The target was a putative transcriptional regulator from an unclassified bacterium, and the sequence shown may be one domain of it.

Target sequence: MATLLIADDNMDIRELYKMEFECEGYAVVTAADGVEALEMTKIHCPDLVILDIGMPEKDGLEVIGEISRLNGGTPVIVNTAYPLFKMDFRAHHATSWVEKSSNTDPLISAVRQIVEPDSESGGNGGE

Starting minibinder sequence: HEREREARRRAAELREASREMVIRILKRILEKFGVSEERIEEAVREFESLQEEGKSLAAALRILRKVFPDDENQLPILAAFAREILEALAQQ

The predicted pose of the binder on its target:
């Protein structure tokens, strides 16, 4: 249902995450750097962007803000190995921060919380 | 519209990945990264004991994470598995 953009310069991350999120029913597009991430966000209008801030070509912290202003407010999850960047004031543009790991469960949970809210679509959250 | 139809088709293809294909690729990945025959046989038995329909890929990834618990080496191995699964589905 939702379209995700996965922006990471690591091909292994892009391939693993693409398979795992497609298995969950998401449409997935990928970007290898911050410039491509901005371009793909404009072209595909994803419902959420998963962004690695360590990518080359552009200041990753600036990319958070730029993406968050597109399409009427694109949510951004920062998926990073560099938790100290969370202290930068530009980090407040991100919807959520997830530590990068080969275990994708926390990231999948964070995505669901943003794009699959407590609605009629069969949430298990209970109320 | 077209993105939604493509996503549903893709998810169905992944969920319909046959157990035989998944276990074959799992074995190949384990062999490629130097796992002993005894350990591979244990992994296969574990995979077969996890008989949840439509979850063969998740089961295989769980086994790979267990066999290769070091995060440093785990990601390339999981990505190699994912790549071979996607390639096998594209050829069918």
């Amino acid at each position: 249902m939702a379209t995700l953009l996965i922006a990471d310069d690591n091909m292994d991350i892009r391939e693993l995450y693409k398979m795992e999120f497609e298995c969950e029913g998401y449409a997935v597009v990928t970007a290898a750097d911050g410039v491509e991430a901005l371009e793909m966000t404009k072209i595909h209008c994803p419902d959420l962007v998963i962004l690695d801030i360590g990518m080359p070509e552009k200041d990753g912290l600036e990319v958070i803000g730029e993406i968050s202003r597109l399409n009427g407010g694109t949510p951004v999850i920062v998926n990073t190995a560099y938790p100290l960047f969370k202290m930068d004031f530009r980090a407040h543009h991100a919807t959520s921060w997830v530590e990068k790991s080969s275990n994708t469960d926390p990231l999948i949970s964070a995505v669901r919380q943003i794009v699959e809210p407590d609605s009629e679509s069969g949430g298990n959250g209970g109320e | 519209h077209e993105r939604e139809r493509e996503a549903r088709r893709r998810a169905a293809e992944l969920r319909e990945a046959s157990r035989e294909m998944v276990i074959r690729i799992l074995k190949r990945i384990l062999e490629k990264f130097g796992v002993s025959e005894e350990r591979i046989e244990e992994a296969v038995r574990e995979f077969e004991s996890l008989q949840e329909e439509g979850k063969s890929l998740a089961a295989a990834l769980r086994i790979l994470r267990k066999v290769f618990p070091d995060d440093e080496n785990q990601l390339p191995i999981l990505a190699a598995f994912a790549r071979e699964i996607l390639e096998a589905l594209a050829q069918q």

All structures and binding effects described here were predicted by computation, and none was measured in a laboratory.

The first candidate, p.Leu78Gln, was predicted to be deleterious. In helix 5 of the starting binder, Leu78 lay against the target's Leu16 and Ser102. The glutamine version could not be placed reliably on the target, so its contacts were unknown, but a polar amide was probably a poor substitute beside the hydrocarbon side chain of Leu16. The starting design remained the baseline.

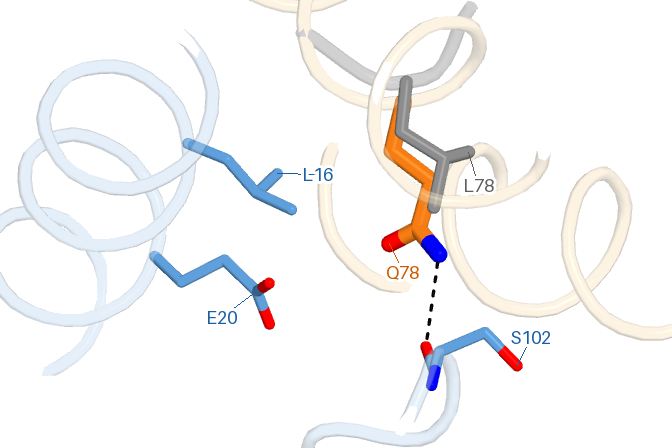
The binder edit p.Leu78Gln near target Leu16, Glu20 and Ser102, with the old side chain in gray, the new one in orange and target residues in blue. In every panel, a dashed line is a polar contact in that particular model; only those that persist from model to model count as bonds in the text.

For p.Ala79Phe, the predicted effect was strongly negative. Binder Ala79, the next residue along helix 5, rested its methyl group against target Asp12. No dependable model of the complex emerged with phenylalanine, possibly because the ring needed more room than this close approach allowed. The edit was dropped.

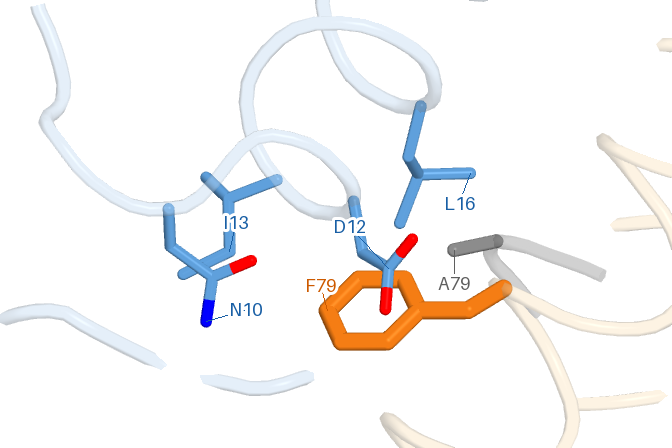
The p.Ala79Phe edit, shown with target Asn10, Asp12, Ile13 and Leu16.

The edit p.Ala82Leu was predicted to be highly deleterious. One turn farther along the helix, binder Ala82 touched the target's Leu16 and Met19. Leucine matched their hydrophobic character, yet it left the binding arrangement uncertain, suggesting that its length or shape did not fit. The baseline was unchanged.

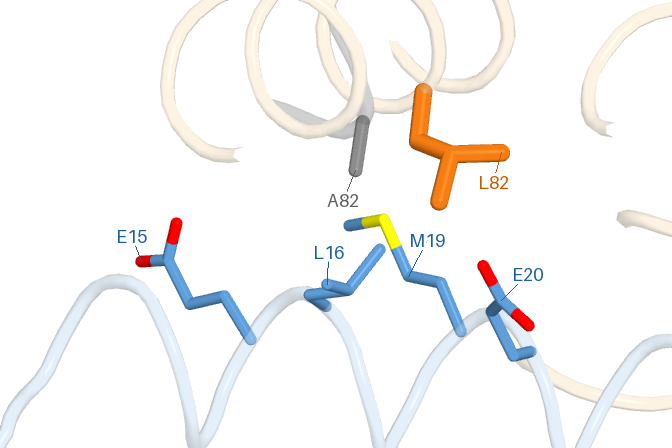
Binder position 82 in p.Ala82Leu, beside target Glu15, Leu16, Met19 and Glu20.

With p.Leu86Glu, the predicted effect was positive. Leu86, in binder helix 5, had leaned on target Met19, whereas the glutamate sat near the like charge of target Glu22. Binder Arg83 gained a salt bridge to target Asp12, while binder Leu78 lost touch with target Ser102 and binder Ala82 with target Leu16. The new salt bridge may have helped, but the glutamate's own surroundings did not explain the gain. This candidate became the baseline.

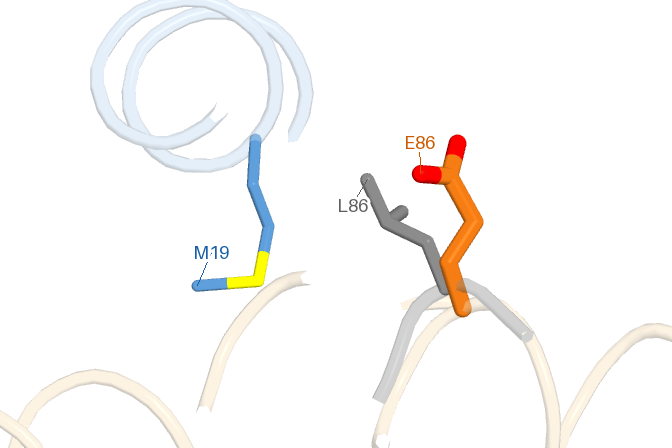
The p.Leu86Glu edit and target Met19.

On that background, p.Ala82Val was predicted to be beneficial. Binder Ala82 now reached only Met19 on the target, and valine contacted both Leu16 and Met19. Binder Glu86 also settled against Met19, while binder Leu61 lost its contact there. Valine branches close to the backbone and is shorter than leucine, so it plausibly filled a shallow space without crowding it, although leucine had been tried before position 86 changed. Val82 joined Glu86 in the baseline.

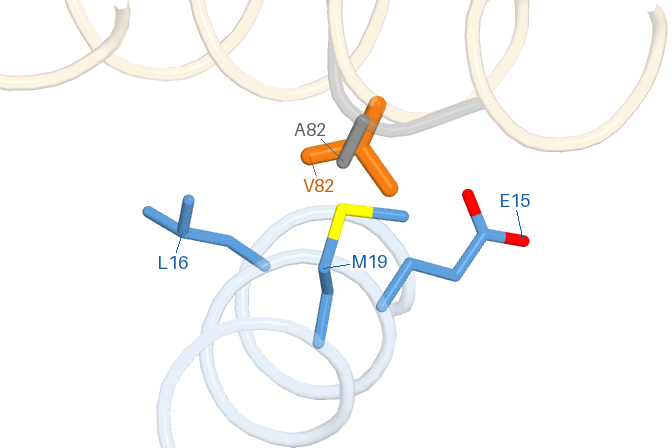
Target Glu15, Leu16 and Met19 around the binder edit p.Ala82Val.

The predicted effect of p.Arg65Tyr was sharply negative. From binder helix 4, Arg65 formed a salt bridge with target Glu20 and a hydrogen bond to the backbone of target Ser102. Tyrosine hydrogen-bonded to Glu20 and lay against Glu20, Ser102 and Thr104, but the charge pairing and backbone bond were gone, as was binder Gln74's hydrogen bond to Ser102. Added surface contact apparently could not replace this polar network, and Arg65 stayed.

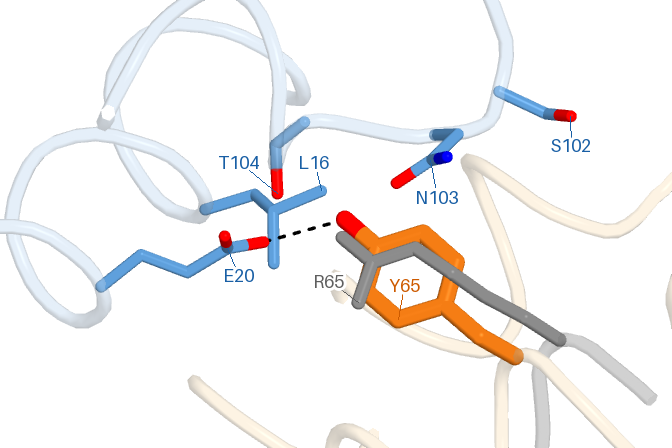
The p.Arg65Tyr edit with target Leu16, Glu20, Ser102, Asn103 and Thr104.

Next came p.Leu78Tyr, which was predicted to be strongly deleterious. In the baseline, binder Leu78 rested on target Leu16. The tyrosine version gave no trustworthy placement, perhaps because a large, flat ring tipped with a hydroxyl could not occupy the leucine's space. It was not carried forward.

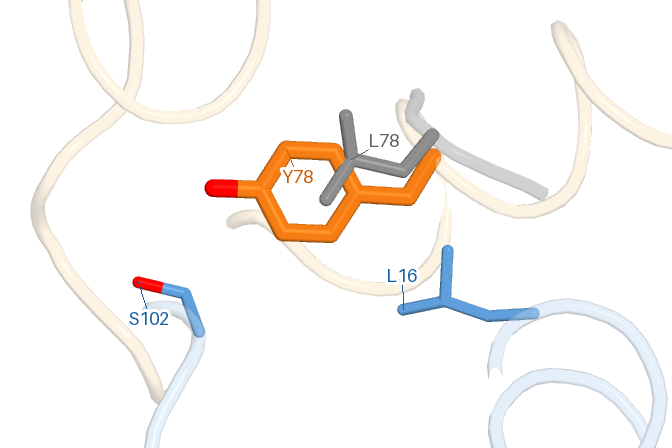
The binder edit p.Leu78Tyr alongside target Leu16 and Ser102.

At the same position, p.Leu78Asn had a large negative predicted effect. Again, the binder's leucine contact with target Leu16 gave way to an unresolved complex. Asparagine is roughly leucine-shaped but polar, so excess bulk was an unlikely cause. Together with glutamine and tyrosine, it suggested that this site needed a nonpolar, aliphatic side chain, and Leu78 was retained.

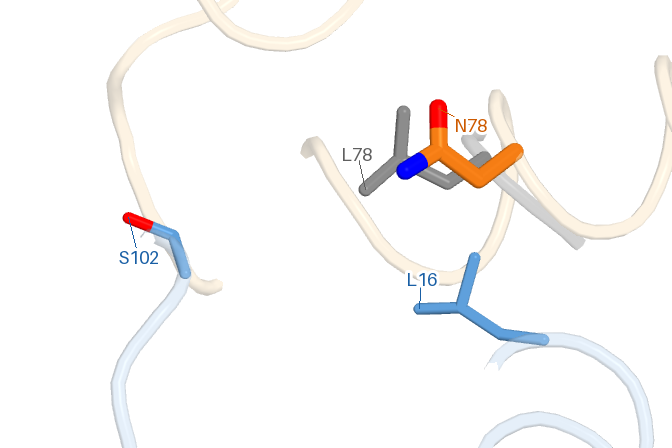
Target Leu16 and Ser102 next to p.Leu78Asn.

The candidate carrying p.Ala58Lys was predicted to be beneficial. Ala58, in binder helix 4, had no consistent contact with the target. Lysine reached target Glu24 and formed a salt bridge, with no contacts lost elsewhere. Its long, positively charged side chain likely helped by engaging an acidic group beyond alanine's reach. The baseline now held Lys58, Val82 and Glu86.

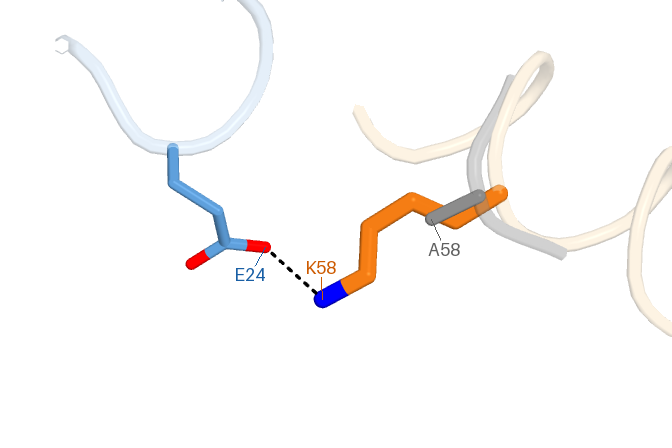
The p.Ala58Lys edit and target Glu24.

When p.Ala79Phe was tried on this baseline, it was predicted to be deleterious. Binder Ala79 had touched only target Asp12, while the ring also reached Ile13 and Leu16. Elsewhere, binder Arg8 and Leu57 picked up target Met1 and Met19, respectively. However, binder Leu14 came away from target Cys23, binder Leu61 from target Leu16, and binder Leu75 from target Asp12. The ring seemed to make its contacts at the expense of the surrounding fit, so alanine was kept.

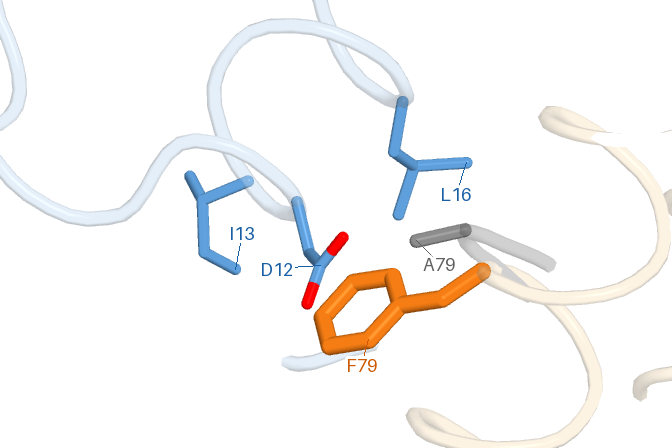
Binder position 79 in p.Ala79Phe, with target Asp12, Ile13 and Leu16.

The edit p.Ala11Gln was predicted to be neutral. Ala11, in binder helix 1, only grazed the target's Glu22 and Gly25. Glutamine lay against target Met1 and Gly25 and hydrogen-bonded to the backbone of target Tyr26. Those interactions may have been offset by the cost of restraining a flexible side chain and displacing its water. The baseline did not change.

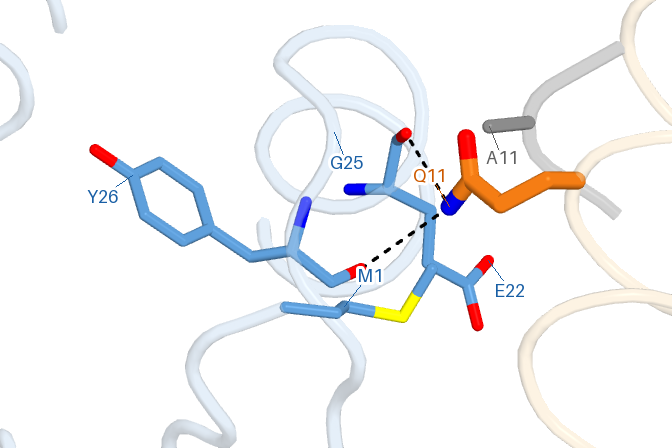
The p.Ala11Gln edit among target Met1, Glu22, Gly25 and Tyr26.

For p.Ala79Ile, the predicted effect was markedly negative. Isoleucine kept the binder alanine's contact with target Asp12 and added target Leu16. As with phenylalanine, though, binder Leu61 lost Leu16 and binder Leu75 lost Asp12. The repeated pattern suggested that larger side chains here wedged neighboring residues off the target. Isoleucine fared worse than the bigger ring on this baseline, so shape probably mattered too. Ala79 stayed.

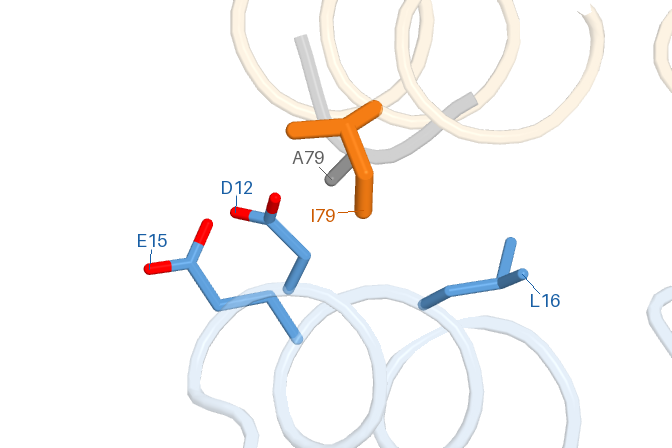
Target Asp12, Glu15 and Leu16 beside the binder edit p.Ala79Ile.

The candidate with p.Val82Trp was predicted to be severely deleterious. Binder Val82 sat against target Glu15, Leu16 and Met19, while tryptophan contacted Leu16, Met19 and Glu20. Binder Arg15 gained a hydrogen bond to the backbone of target Cys23, but binder Leu57 lost its contact with Cys23, and binder Leu61 separated from Leu16 and Glu20. The bulky indole probably intruded on the surface that helix 4 had covered. Valine was retained.

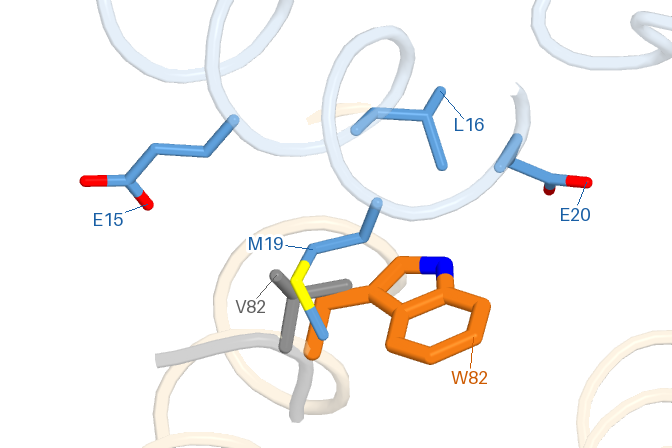
The p.Val82Trp edit with target Glu15, Leu16, Met19 and Glu20.

With p.Leu75Ala, the predicted effect was strongly negative. Leu75, in binder helix 5, covered the target's Asp12 and Ile13, and alanine reached only Ile13. Binder Leu61 also lost target Leu16, and binder Gln74 lost its hydrogen bond to target Ser102. Leucine's bulk therefore seemed to help seat the neighboring residues as well as cover its own patch. The edit was discarded.

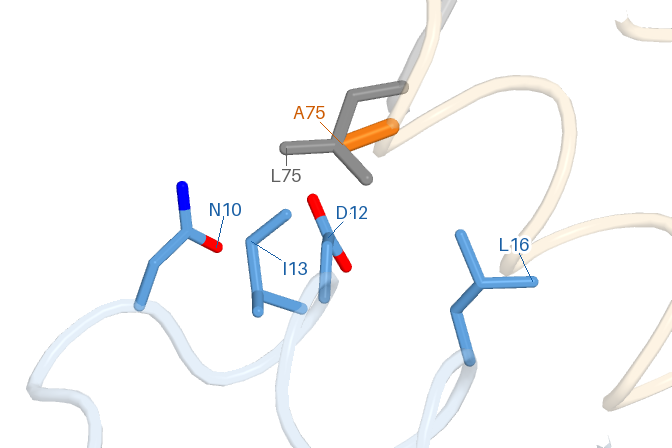
The binder edit p.Leu75Ala near target Asn10, Asp12, Ile13 and Leu16.

The neighboring edit p.Gln74Met was predicted to be deleterious. Binder Gln74 both touched target Ser102 and hydrogen-bonded to it. Methionine, similar in length but lacking the amide, preserved only the touch. With no other contact changes, the missing hydrogen bond was the likeliest cause, and the baseline kept glutamine.

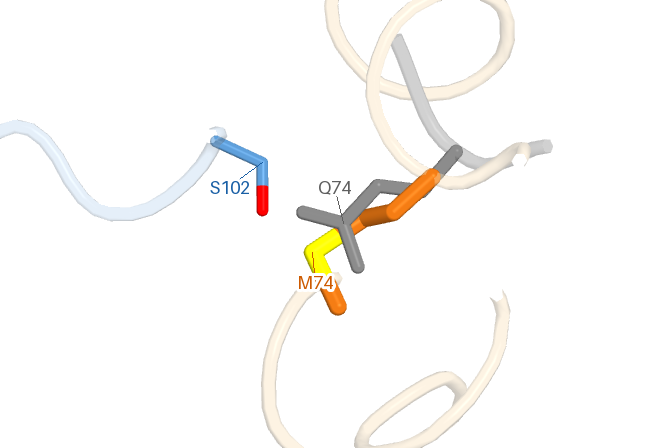
Target Ser102 and the p.Gln74Met edit.

The predicted effect of p.Glu4Gln was neutral. Near the start of binder helix 1, glutamate and glutamine alike merely brushed target Met1. Removing the negative charge presumably mattered little because this position had no charged partner on the target. Glu4 remained in the baseline.

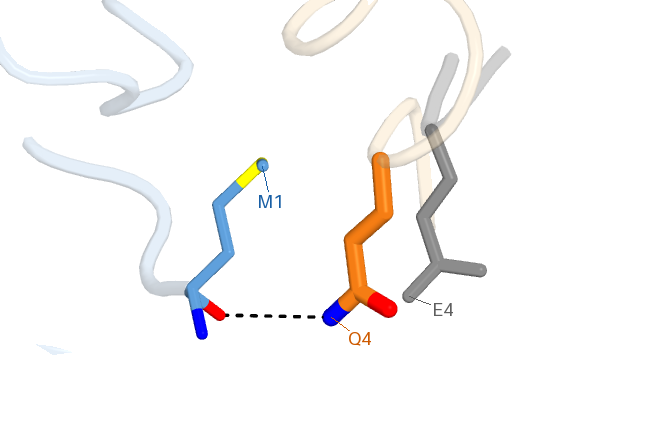
The p.Glu4Gln edit beside target Met1.

The edit p.Arg10Gln was predicted to be deleterious. Arg10, in binder helix 1, lay along target Glu22 and formed a salt bridge with it, whereas glutamine hydrogen-bonded to target Lys18. Binder Leu57 gained target Met19, but binder Leu14 lost target Cys23 and binder Gln74 no longer rested against target Ser102. An uncharged hydrogen bond appeared to be a poor exchange for the ion pair, so arginine stayed.

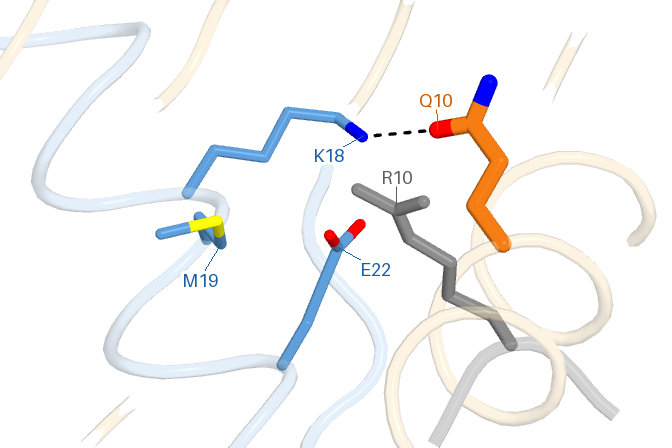
Binder position 10 in p.Arg10Gln, with target Lys18, Met19 and Glu22.

For p.Val82Tyr, the predicted effect was heavily negative. Binder Val82 had nestled against target Glu15, Leu16 and Met19, but with tyrosine the binder's position on the target could not be established. In line with leucine and tryptophan, the result suggested a space too shallow for side chains that extend beyond valine. The baseline stood.

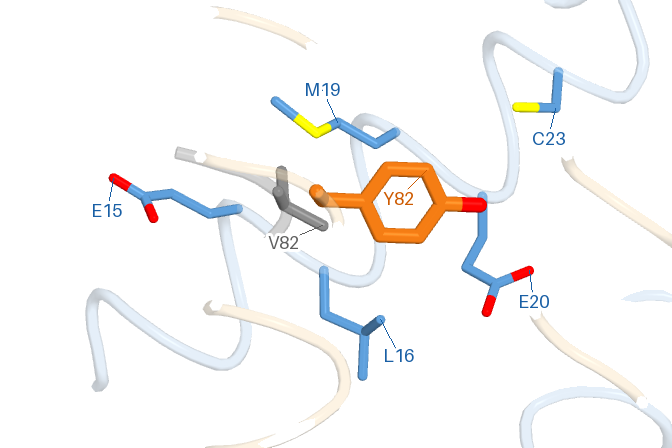
The p.Val82Tyr edit with target Glu15, Leu16, Met19, Glu20 and Cys23.

The best design overall was p.Ala58Lys/p.Ala82Val/p.Leu86Glu. It was predicted to bind far better than the starting design, and its interface was modelled with confidence.

Final minibinder sequence: HEREREARRRAAELREASREMVIRILKRILEKFGVSEERIEEAVREFESLQEEGKSLKAALRILRKVFPDDENQLPILAAFVREIEEALAQQ

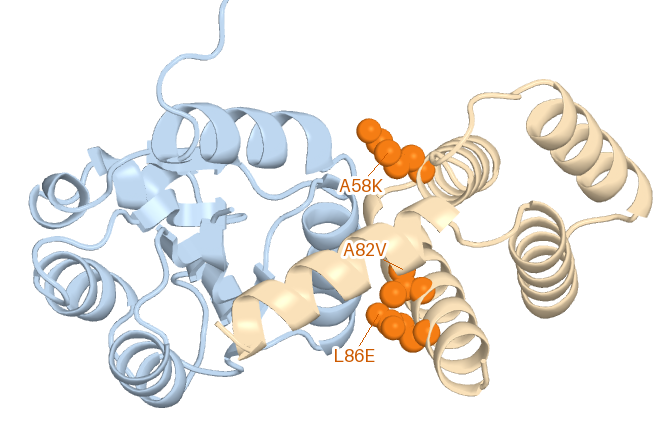
The whole final complex, with the target in pale blue, the binder in pale orange and the side chains that differ from the start as orange spheres.

Taken together, the predictions favored a binder that covered the target's helical Ile13, Leu16, Met19 and Cys23 with closely fitted aliphatic side chains. On binder helix 5, that meant leucine at 75 over target Asp12 and Ile13, leucine at 78 on target Leu16, a small alanine at 79 against target Asp12, and a compact valine at 82 on target Glu15, Leu16 and Met19. Binder Leu14, Leu57, Leu61 and Ile85 completed this surface in the model, although none was edited directly.

Around that core, the predictions favored positive charges facing the target's acidic residues: binder Arg10 with target Glu22, Lys58 with Glu24, and Arg65 with Glu20. The untested binder Arg83 paired similarly with target Asp12 and Glu15. Target Ser102, in a loop, called for hydrogen-bonding partners, supplied by binder Arg65, Gln74 and the untested Asp71. Glutamate was preferred to leucine at binder position 86 despite the nearby target Glu22, for reasons that remained unclear, and the glutamines tried at binder positions 4 and 11 made little difference.

The binder changes that the predictions disfavored were polar or aromatic residues at 78, bulk at 79, side chains larger than valine at 82, shortening Leu75, and giving up the salt bridges at 10 and 65 or the hydrogen bond at 74. New contacts were most promising where they left the surrounding fit largely intact.